# Designing a minibinder for a Nitrospira tetratricopeptide repeat protein

The target is a tetratricopeptide repeat protein from Nitrospira, possibly a single domain of it. Its site is a mostly helical surface mixing hydrophobic and charged side chains.

Target sequence: MSVGSTGESVRPSPLPKEDWLVRLARLQALLTACPSDLLSRCELAALLETMDMYEEALIHWKVVIDLDANHLNAREGVVRCHQKTGLYPRSAG

Starting binder, 85 residues: DEIEEIFEMLQEQLKELKNKYGFNSPKFDALVEEFNKESKEKIKKFKEETKDVNDEEYEEKFFSESKEFARLYLKVYEIFQEEKQ

The two are predicted to dock like this:
Amino acid sequence: MSVGSTGESVRPSPLPKEDWLVRLARLQALLTACPSDLLSRCELAALLETMDMYEEALIHWKVVIDLDANHLNAREGVVRCHQKTGLYPRSAG
Amino acid sequence: DEIEEIFEMLQEQLKELKNKYGFNSPKFDALVEEFNKESKEKIKKFKEETKDVNDEEYEEKFFSESKEFARLYLKVYEIFQEEKQ
Repeated sequence: MSVGSTGESVRPSPLPKEDWLVRLARLQALLTACPSDLLSRCELAALLETMDMYEEALIHWKVVIDLDANHLNAREGVVRCHQKTGLYPRSAG
Repeated sequence: DEIEEIFEMLQEQLKELKNKYGFNSPKFDALVEEFNKESKEKIKKFKEETKDVNDEEYEEKFFSESKEFARLYLKVYEIFQEEKQ
């Protein structure tokens, strides 16, 4: 149900480098078994976003929207990733 | 070495993917070989760039290279999904 976001958790330390790649590999395995798994797709997009891979995260957020056009988290993810990639006027450099 | 451990983990995942699904695709095999070649070059570059750096600079370069491994890995998975039918 809820995404495992690290925002207000009791563990404020940054993710270990190996841990996020293990998690990425696990999410890819889940999506191989079920490509329409919106929860896992959102978790992959959020993970990529946390790693500052905004162009890649944007791709996966858009896939979520293709599967569920009213998906709030994915719509918010697209806005954040566009903002980070300089697609909006205030991020023009 | 941490960077080599990442490469080996990802390579193992790709091997398990092929074994688990009984997948036999020359296109997928070629992409895995390309992944191995590019990863070895990146590991060599990473080791040269990090041999005399402090811990903070090491972590920054490690994070940057890990993202490149992730990009290559995700691309191979896209092809696997297409070939799996």

All structures and binding effects here are computed predictions, not laboratory measurements. Substitutions always name binder residues, and each variant builds on the incumbent, the best design so far.

## p.Glu2Ser

Glu2, in helix 1, has no steady target contact. Is serine a predicted upgrade?

Result: No, more of a sidegrade, so the incumbent stays. Ser2 only grazes target Glu18.

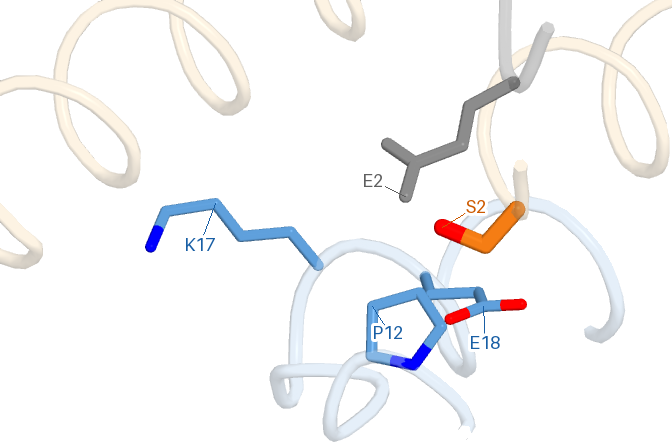
p.Glu2Ser near target Lys17 and Glu18, with the old side chain gray, the new orange and target residues blue. Dashes in these pictures mark polar contacts in a single prediction; some don't hold up in repeat predictions, and the text doesn't count them.

## p.Arg71Asn and p.Tyr77Arg

In helix 3, Arg71 forms a salt bridge with target Glu56, and Tyr77 touches target Gln28 and Thr32. Are these substitutions a predicted help, hindrance or neither?

Result: A large hindrance. No reliable pose emerges, perhaps because a charge pair and aromatic packing disappear together.

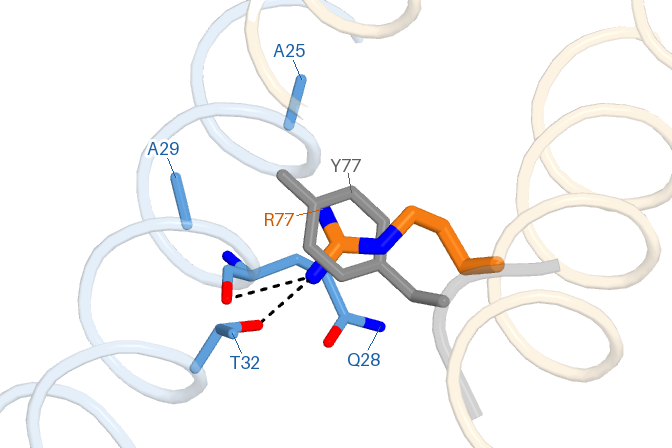
p.Tyr77Arg near target Gln28 and Thr32.

## p.Tyr21Met and p.Tyr73His

Tyr21 (helix 1) meets target Thr32, while Tyr73 (helix 3) covers target Leu24, Ala25 and Gln28. Does this pair help or harm predicted binding?

Result: It harms. The binder's placement becomes uncertain, and either tyrosine could be the one missed.

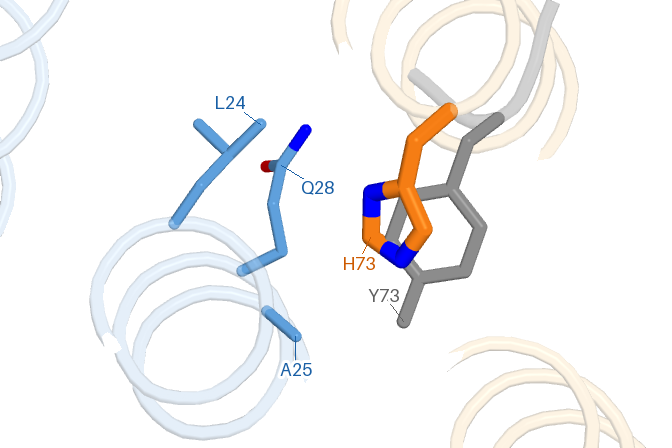
p.Tyr73His near target Leu24, Ala25 and Gln28.

## p.Glu2Val and p.Lys67Leu

Glu2 lacks a steady partner, while Lys67 (helix 3) lies against target Trp20 and Met53. Can this variant out-bind the incumbent in prediction?

Result: No, it falls short. Leu67 keeps both partners and Val2 reaches target Glu18, so the contacts leave the decline unexplained.

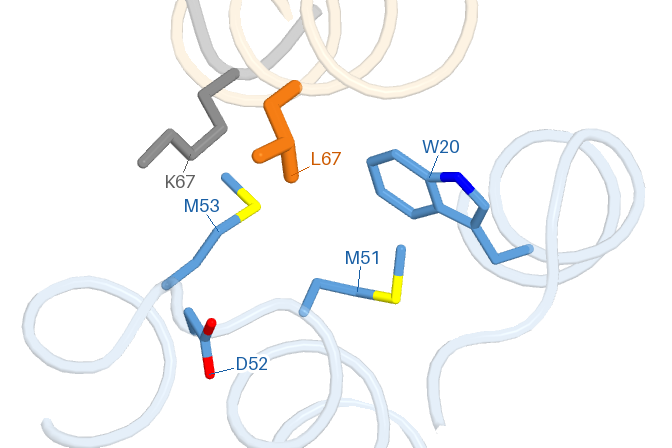
p.Lys67Leu near target Trp20 and Met53.

## p.Glu2Ser and p.Ser66Val

Glu2 is again without a partner, and Ser66 (helix 3) touches target Trp20. Is this pair a predicted upgrade?

Result: No, a downgrade. The pose shifts, Val66 meets target Leu21, and binder Lys67 and Ala70 leave target Trp20. Since p.Glu2Ser alone ties, the bulkier, branched valine is the likely cause.

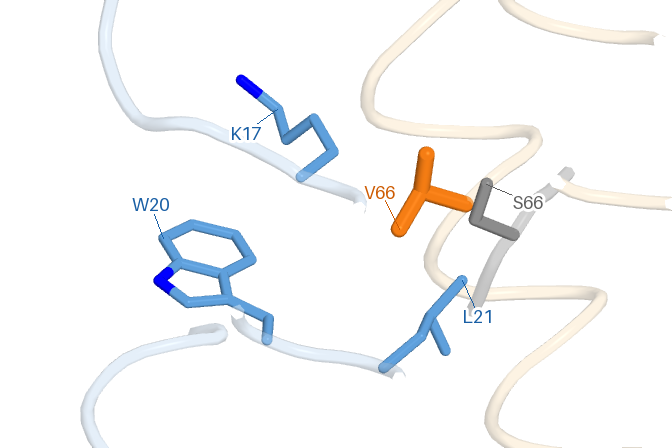
p.Ser66Val near target Trp20 and Leu21.

## p.Val32Phe and p.Gln81Glu

Val32 (helix 2) makes no steady contact, and Gln81 (helix 3) brushes target Thr32. What is the predicted verdict: help, hindrance or neither?

Result: A help, and both carry forward. Glu81 forms a salt bridge with target Arg41, and binder Gln13 gains a hydrogen bond to the backbone of target Ala25. Phe32 finds no partner, so charge pairing is the likelier explanation, though neither substitution is tested alone.

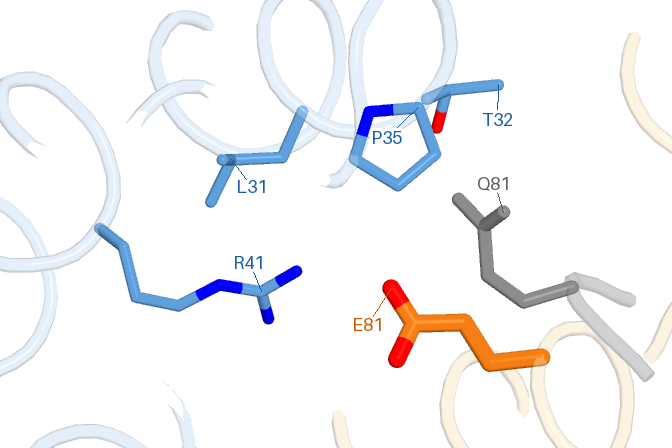
p.Gln81Glu near target Thr32 and Arg41.

## p.Gln13Met and p.Arg71Leu

Gln13 (helix 1) hydrogen-bonds to target Ala25, and Arg71 pairs with target Glu56. Do hydrophobic replacements help or harm predicted binding?

Result: They harm it greatly. Met13 still touches target Ala25 and Leu71 meets target Met53, but both polar links vanish, as does binder Glu81's salt bridge. Packing apparently cannot replace them.

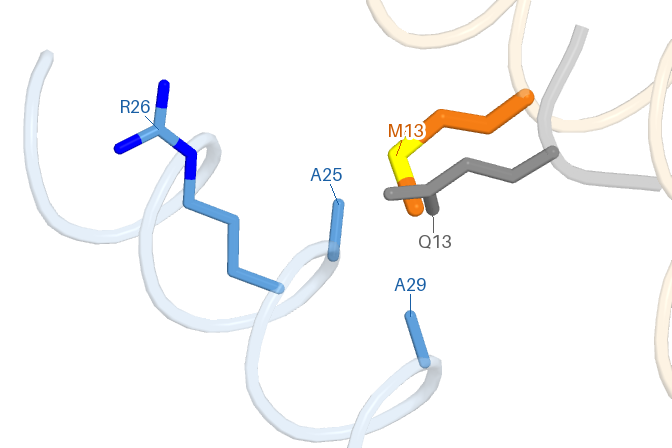
p.Gln13Met near target Ala25, Arg26 and Ala29.

## p.Lys47Ala

Lys47, in helix 2, has no regular target partner. Is the alanine variant expected to out-bind the incumbent?

Result: No, it falls short. Ala47 has none either, so contacts offer no explanation.

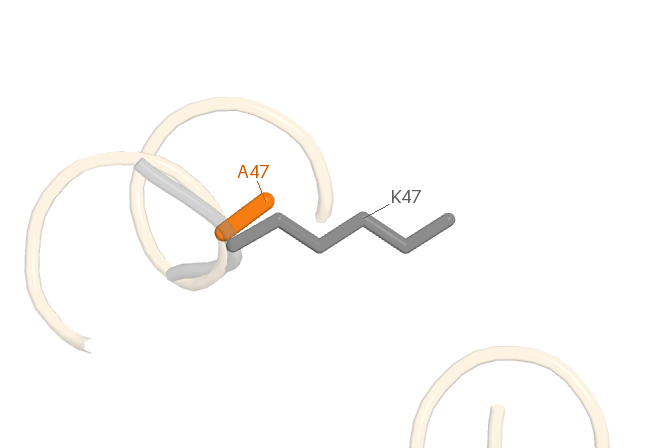
p.Lys47Ala, with the old binder overlaid on the new pose and no target residue nearby.

## p.Tyr21Leu and p.Glu59Tyr

Tyr21 rests on target Thr32, and Glu59 (helix 3) forms a salt bridge with target Lys17. Is this variant a predicted upgrade?

Result: No, a downgrade. Leu21 loses contact, Tyr59 settles against target Pro14 and Leu15, and binder Glu81 leaves target Arg41. The lost charge pairs may outweigh the new packing.

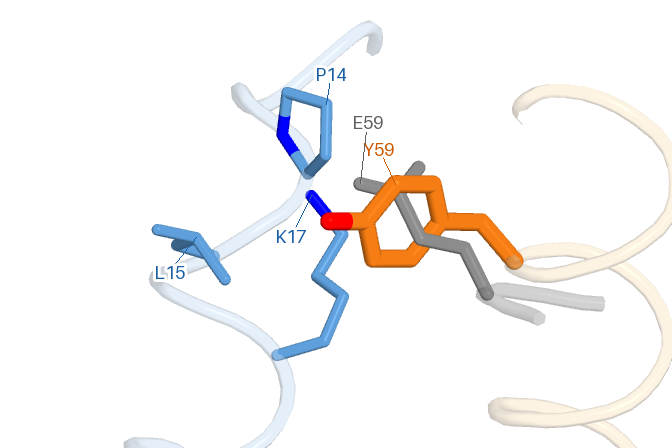
p.Glu59Tyr near target Pro14, Leu15 and Lys17.

## p.Glu78Leu

Glu78, in helix 3, just reaches target Ile59. Is leucine a help, a hindrance or neither for modelled binding?

Result: A hindrance. Leu78 contacts target Leu48, Glu56 and His60, but the binder shifts and its Gln13 loses target Ala25. The local gain seems to cost helix 1 some grip.

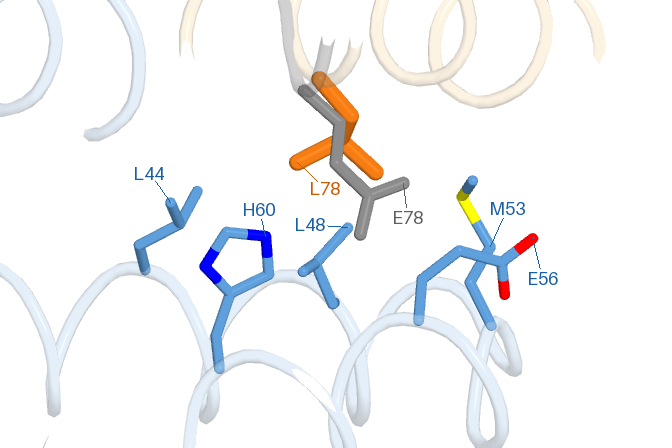
p.Glu78Leu near target Leu48, Glu56 and His60, with the old binder overlaid on the new pose.

## p.Tyr21Val and p.Arg71Met

Tyr21 touches target Thr32, and Arg71 bridges to target Glu56. Do these substitutions help or harm predicted binding?

Result: They harm it severely. Val21 loses contact, Met71 meets target Met53, and binder Glu81's bridge breaks. Methionine's inability to pair with glutamate probably contributes.

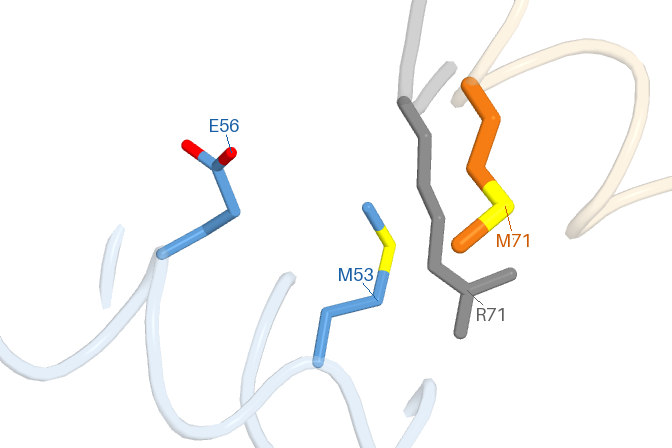
p.Arg71Met near target Met53 and Glu56.

## p.Phe23Ala

Phe23 sits in a binder loop without steady target contact. Can the alanine variant out-bind the incumbent in prediction?

Result: Yes, it can, and it becomes the incumbent. Ala23 also stays clear, and binder Tyr77 loses a hydrogen bond to target Thr32, so contacts do not explain the gain.

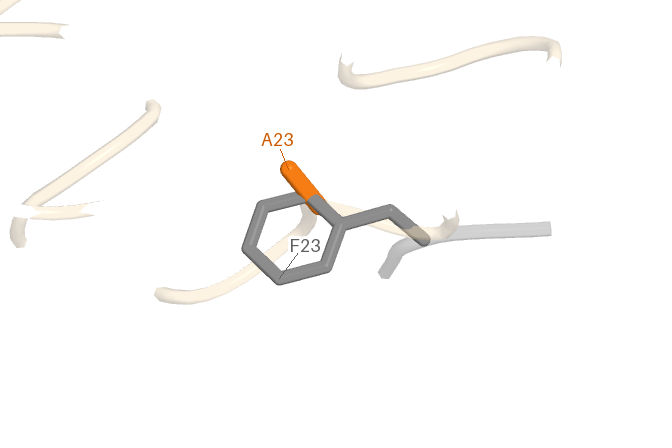
p.Phe23Ala, with no target residue close enough to draw.

## p.Glu59Ile and p.Glu81Gln

Glu59 now touches target Leu15, and Glu81 pairs with target Arg41. Is neutralizing both a predicted upgrade?

Result: No, a large downgrade. Ile59 meets target Pro12, while Gln81 merely skims target Leu31, Thr32 and Pro35. The missing salt bridge is a plausible cause, though Ile59 may contribute.

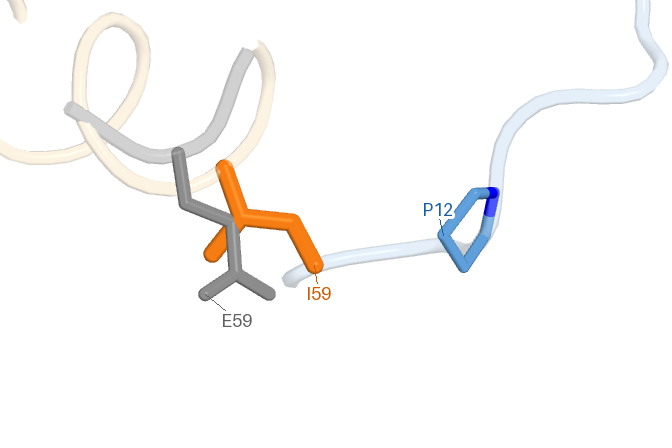
p.Glu59Ile near target Pro12, with the old binder overlaid on the new pose.

## p.Leu17Lys and p.Glu56Gln

Leu17 (helix 1) grazes target Thr32, and the binder's own Glu56 (helix 3) has no steady contact. Is this pair a predicted help, hindrance or neither?

Result: A major hindrance. Lys17 brushes target Ala29, and binder Gln13 loses its packing against target Ala25. Charge may suit this uncharged patch poorly, but the two effects are not separated.

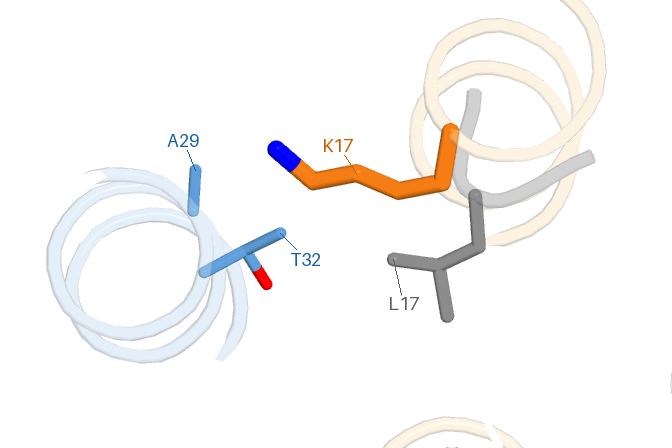
p.Leu17Lys near target Ala29 and Thr32.

## p.Phe63Met and p.Phe69Ile

In helix 3, Phe63 contacts target Lys17 and Met51, while Phe69 lacks a target partner. Does replacing both rings help or harm predicted binding?

Result: It helps, and both are kept. Met63 nestles against target Trp20 and Met51, while binder Lys67 and Arg71 gain target Met51 and Met53, respectively. Flexible methionine may fit this hydrophobic patch better, although Ile69 could act indirectly.

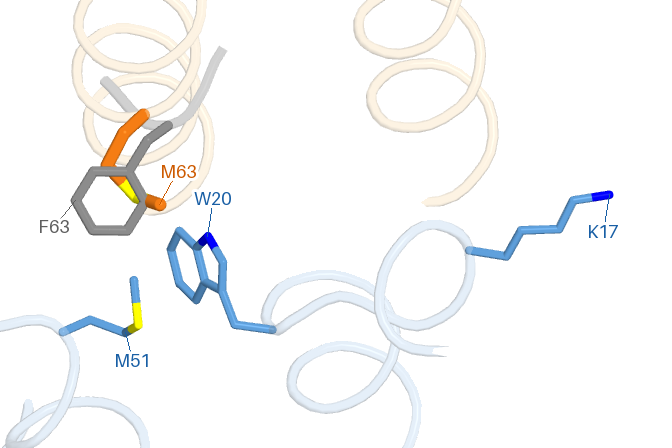
p.Phe63Met near target Lys17, Trp20 and Met51.

## p.Phe80Tyr

Phe80, in helix 3, leans on target Thr32. Is the tyrosine variant expected to out-bind the incumbent?

Result: No, it ties and is not kept. Tyr80 touches that threonine only lightly, and its hydroxyl apparently adds nothing.

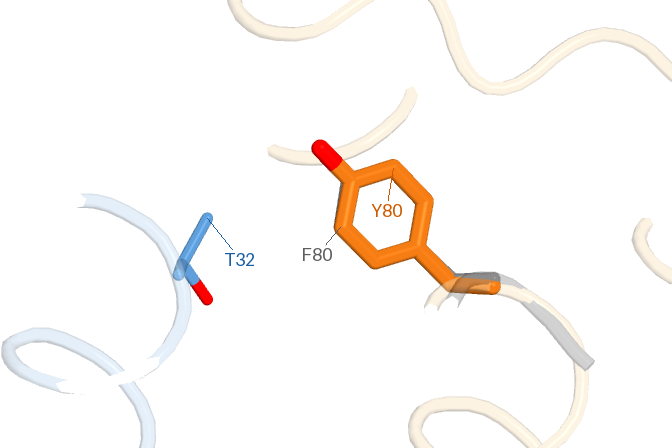
p.Phe80Tyr near target Thr32.

## p.Met9Ile and p.Gln13Glu

Met9 (helix 1) covers target Val22 and Ala25, and Gln13 hydrogen-bonds to that alanine's backbone. Is this pair a predicted upgrade?

Result: No, a steep downgrade. Ile9 scarcely reaches either partner, and Glu13 keeps the packing but loses the bond. Glutamate cannot donate a hydrogen bond as glutamine does, and either loss could matter.

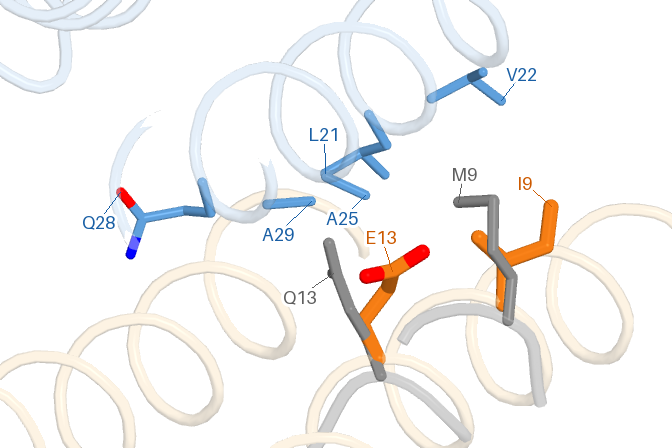
p.Met9Ile and p.Gln13Glu near target Val22 and Ala25.

## The final design

The best design combines p.Phe23Ala, p.Val32Phe, p.Phe63Met, p.Phe69Ile and p.Gln81Glu. It is predicted to bind far better than the start, with a confidently modelled interface.

Final sequence: DEIEEIFEMLQEQLKELKNKYGANSPKFDALFEEFNKESKEKIKKFKEETKDVNDEEYEEKFMSESKEIARLYLKVYEIFEEEKQ

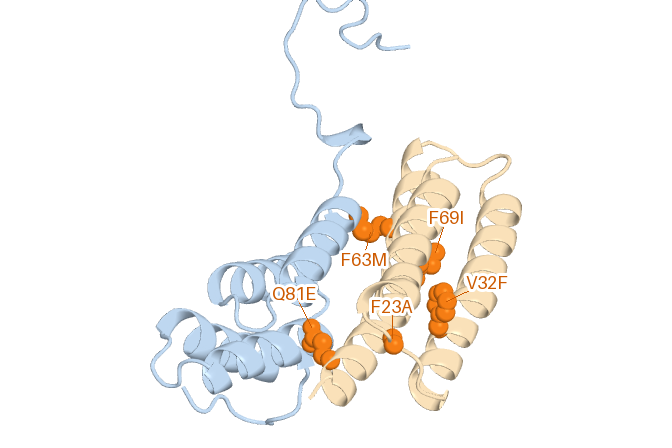
The final complex, with the target pale blue, the binder pale orange and changed side chains as orange spheres.

## What this target wants

The predictions favor hydrophobic packing from binder helices 1 and 3. Binder Ile6 and Met9 cover target Leu21, Val22 and Ala25, while binder Met63, Lys67 and Ala70 gather around target Trp20. Binder Leu74 meets target Leu48, and the binder's aromatic Tyr21, Tyr73, Tyr77 and Phe80 line target Leu24, Gln28 and Thr32.

They also appear to favor three polar anchors, each inferred from paired substitutions: a hydrogen-bond donor at binder position 13 for target Ala25, a positive charge at 71 for target Glu56, and a negative charge at 81 for target Arg41.

The predictions argue against removing those anchors, against leucine at binder position 78 and probably against valine at 66. Positions outside the interface count too: alanine is favored at binder position 23 but disfavored at 47.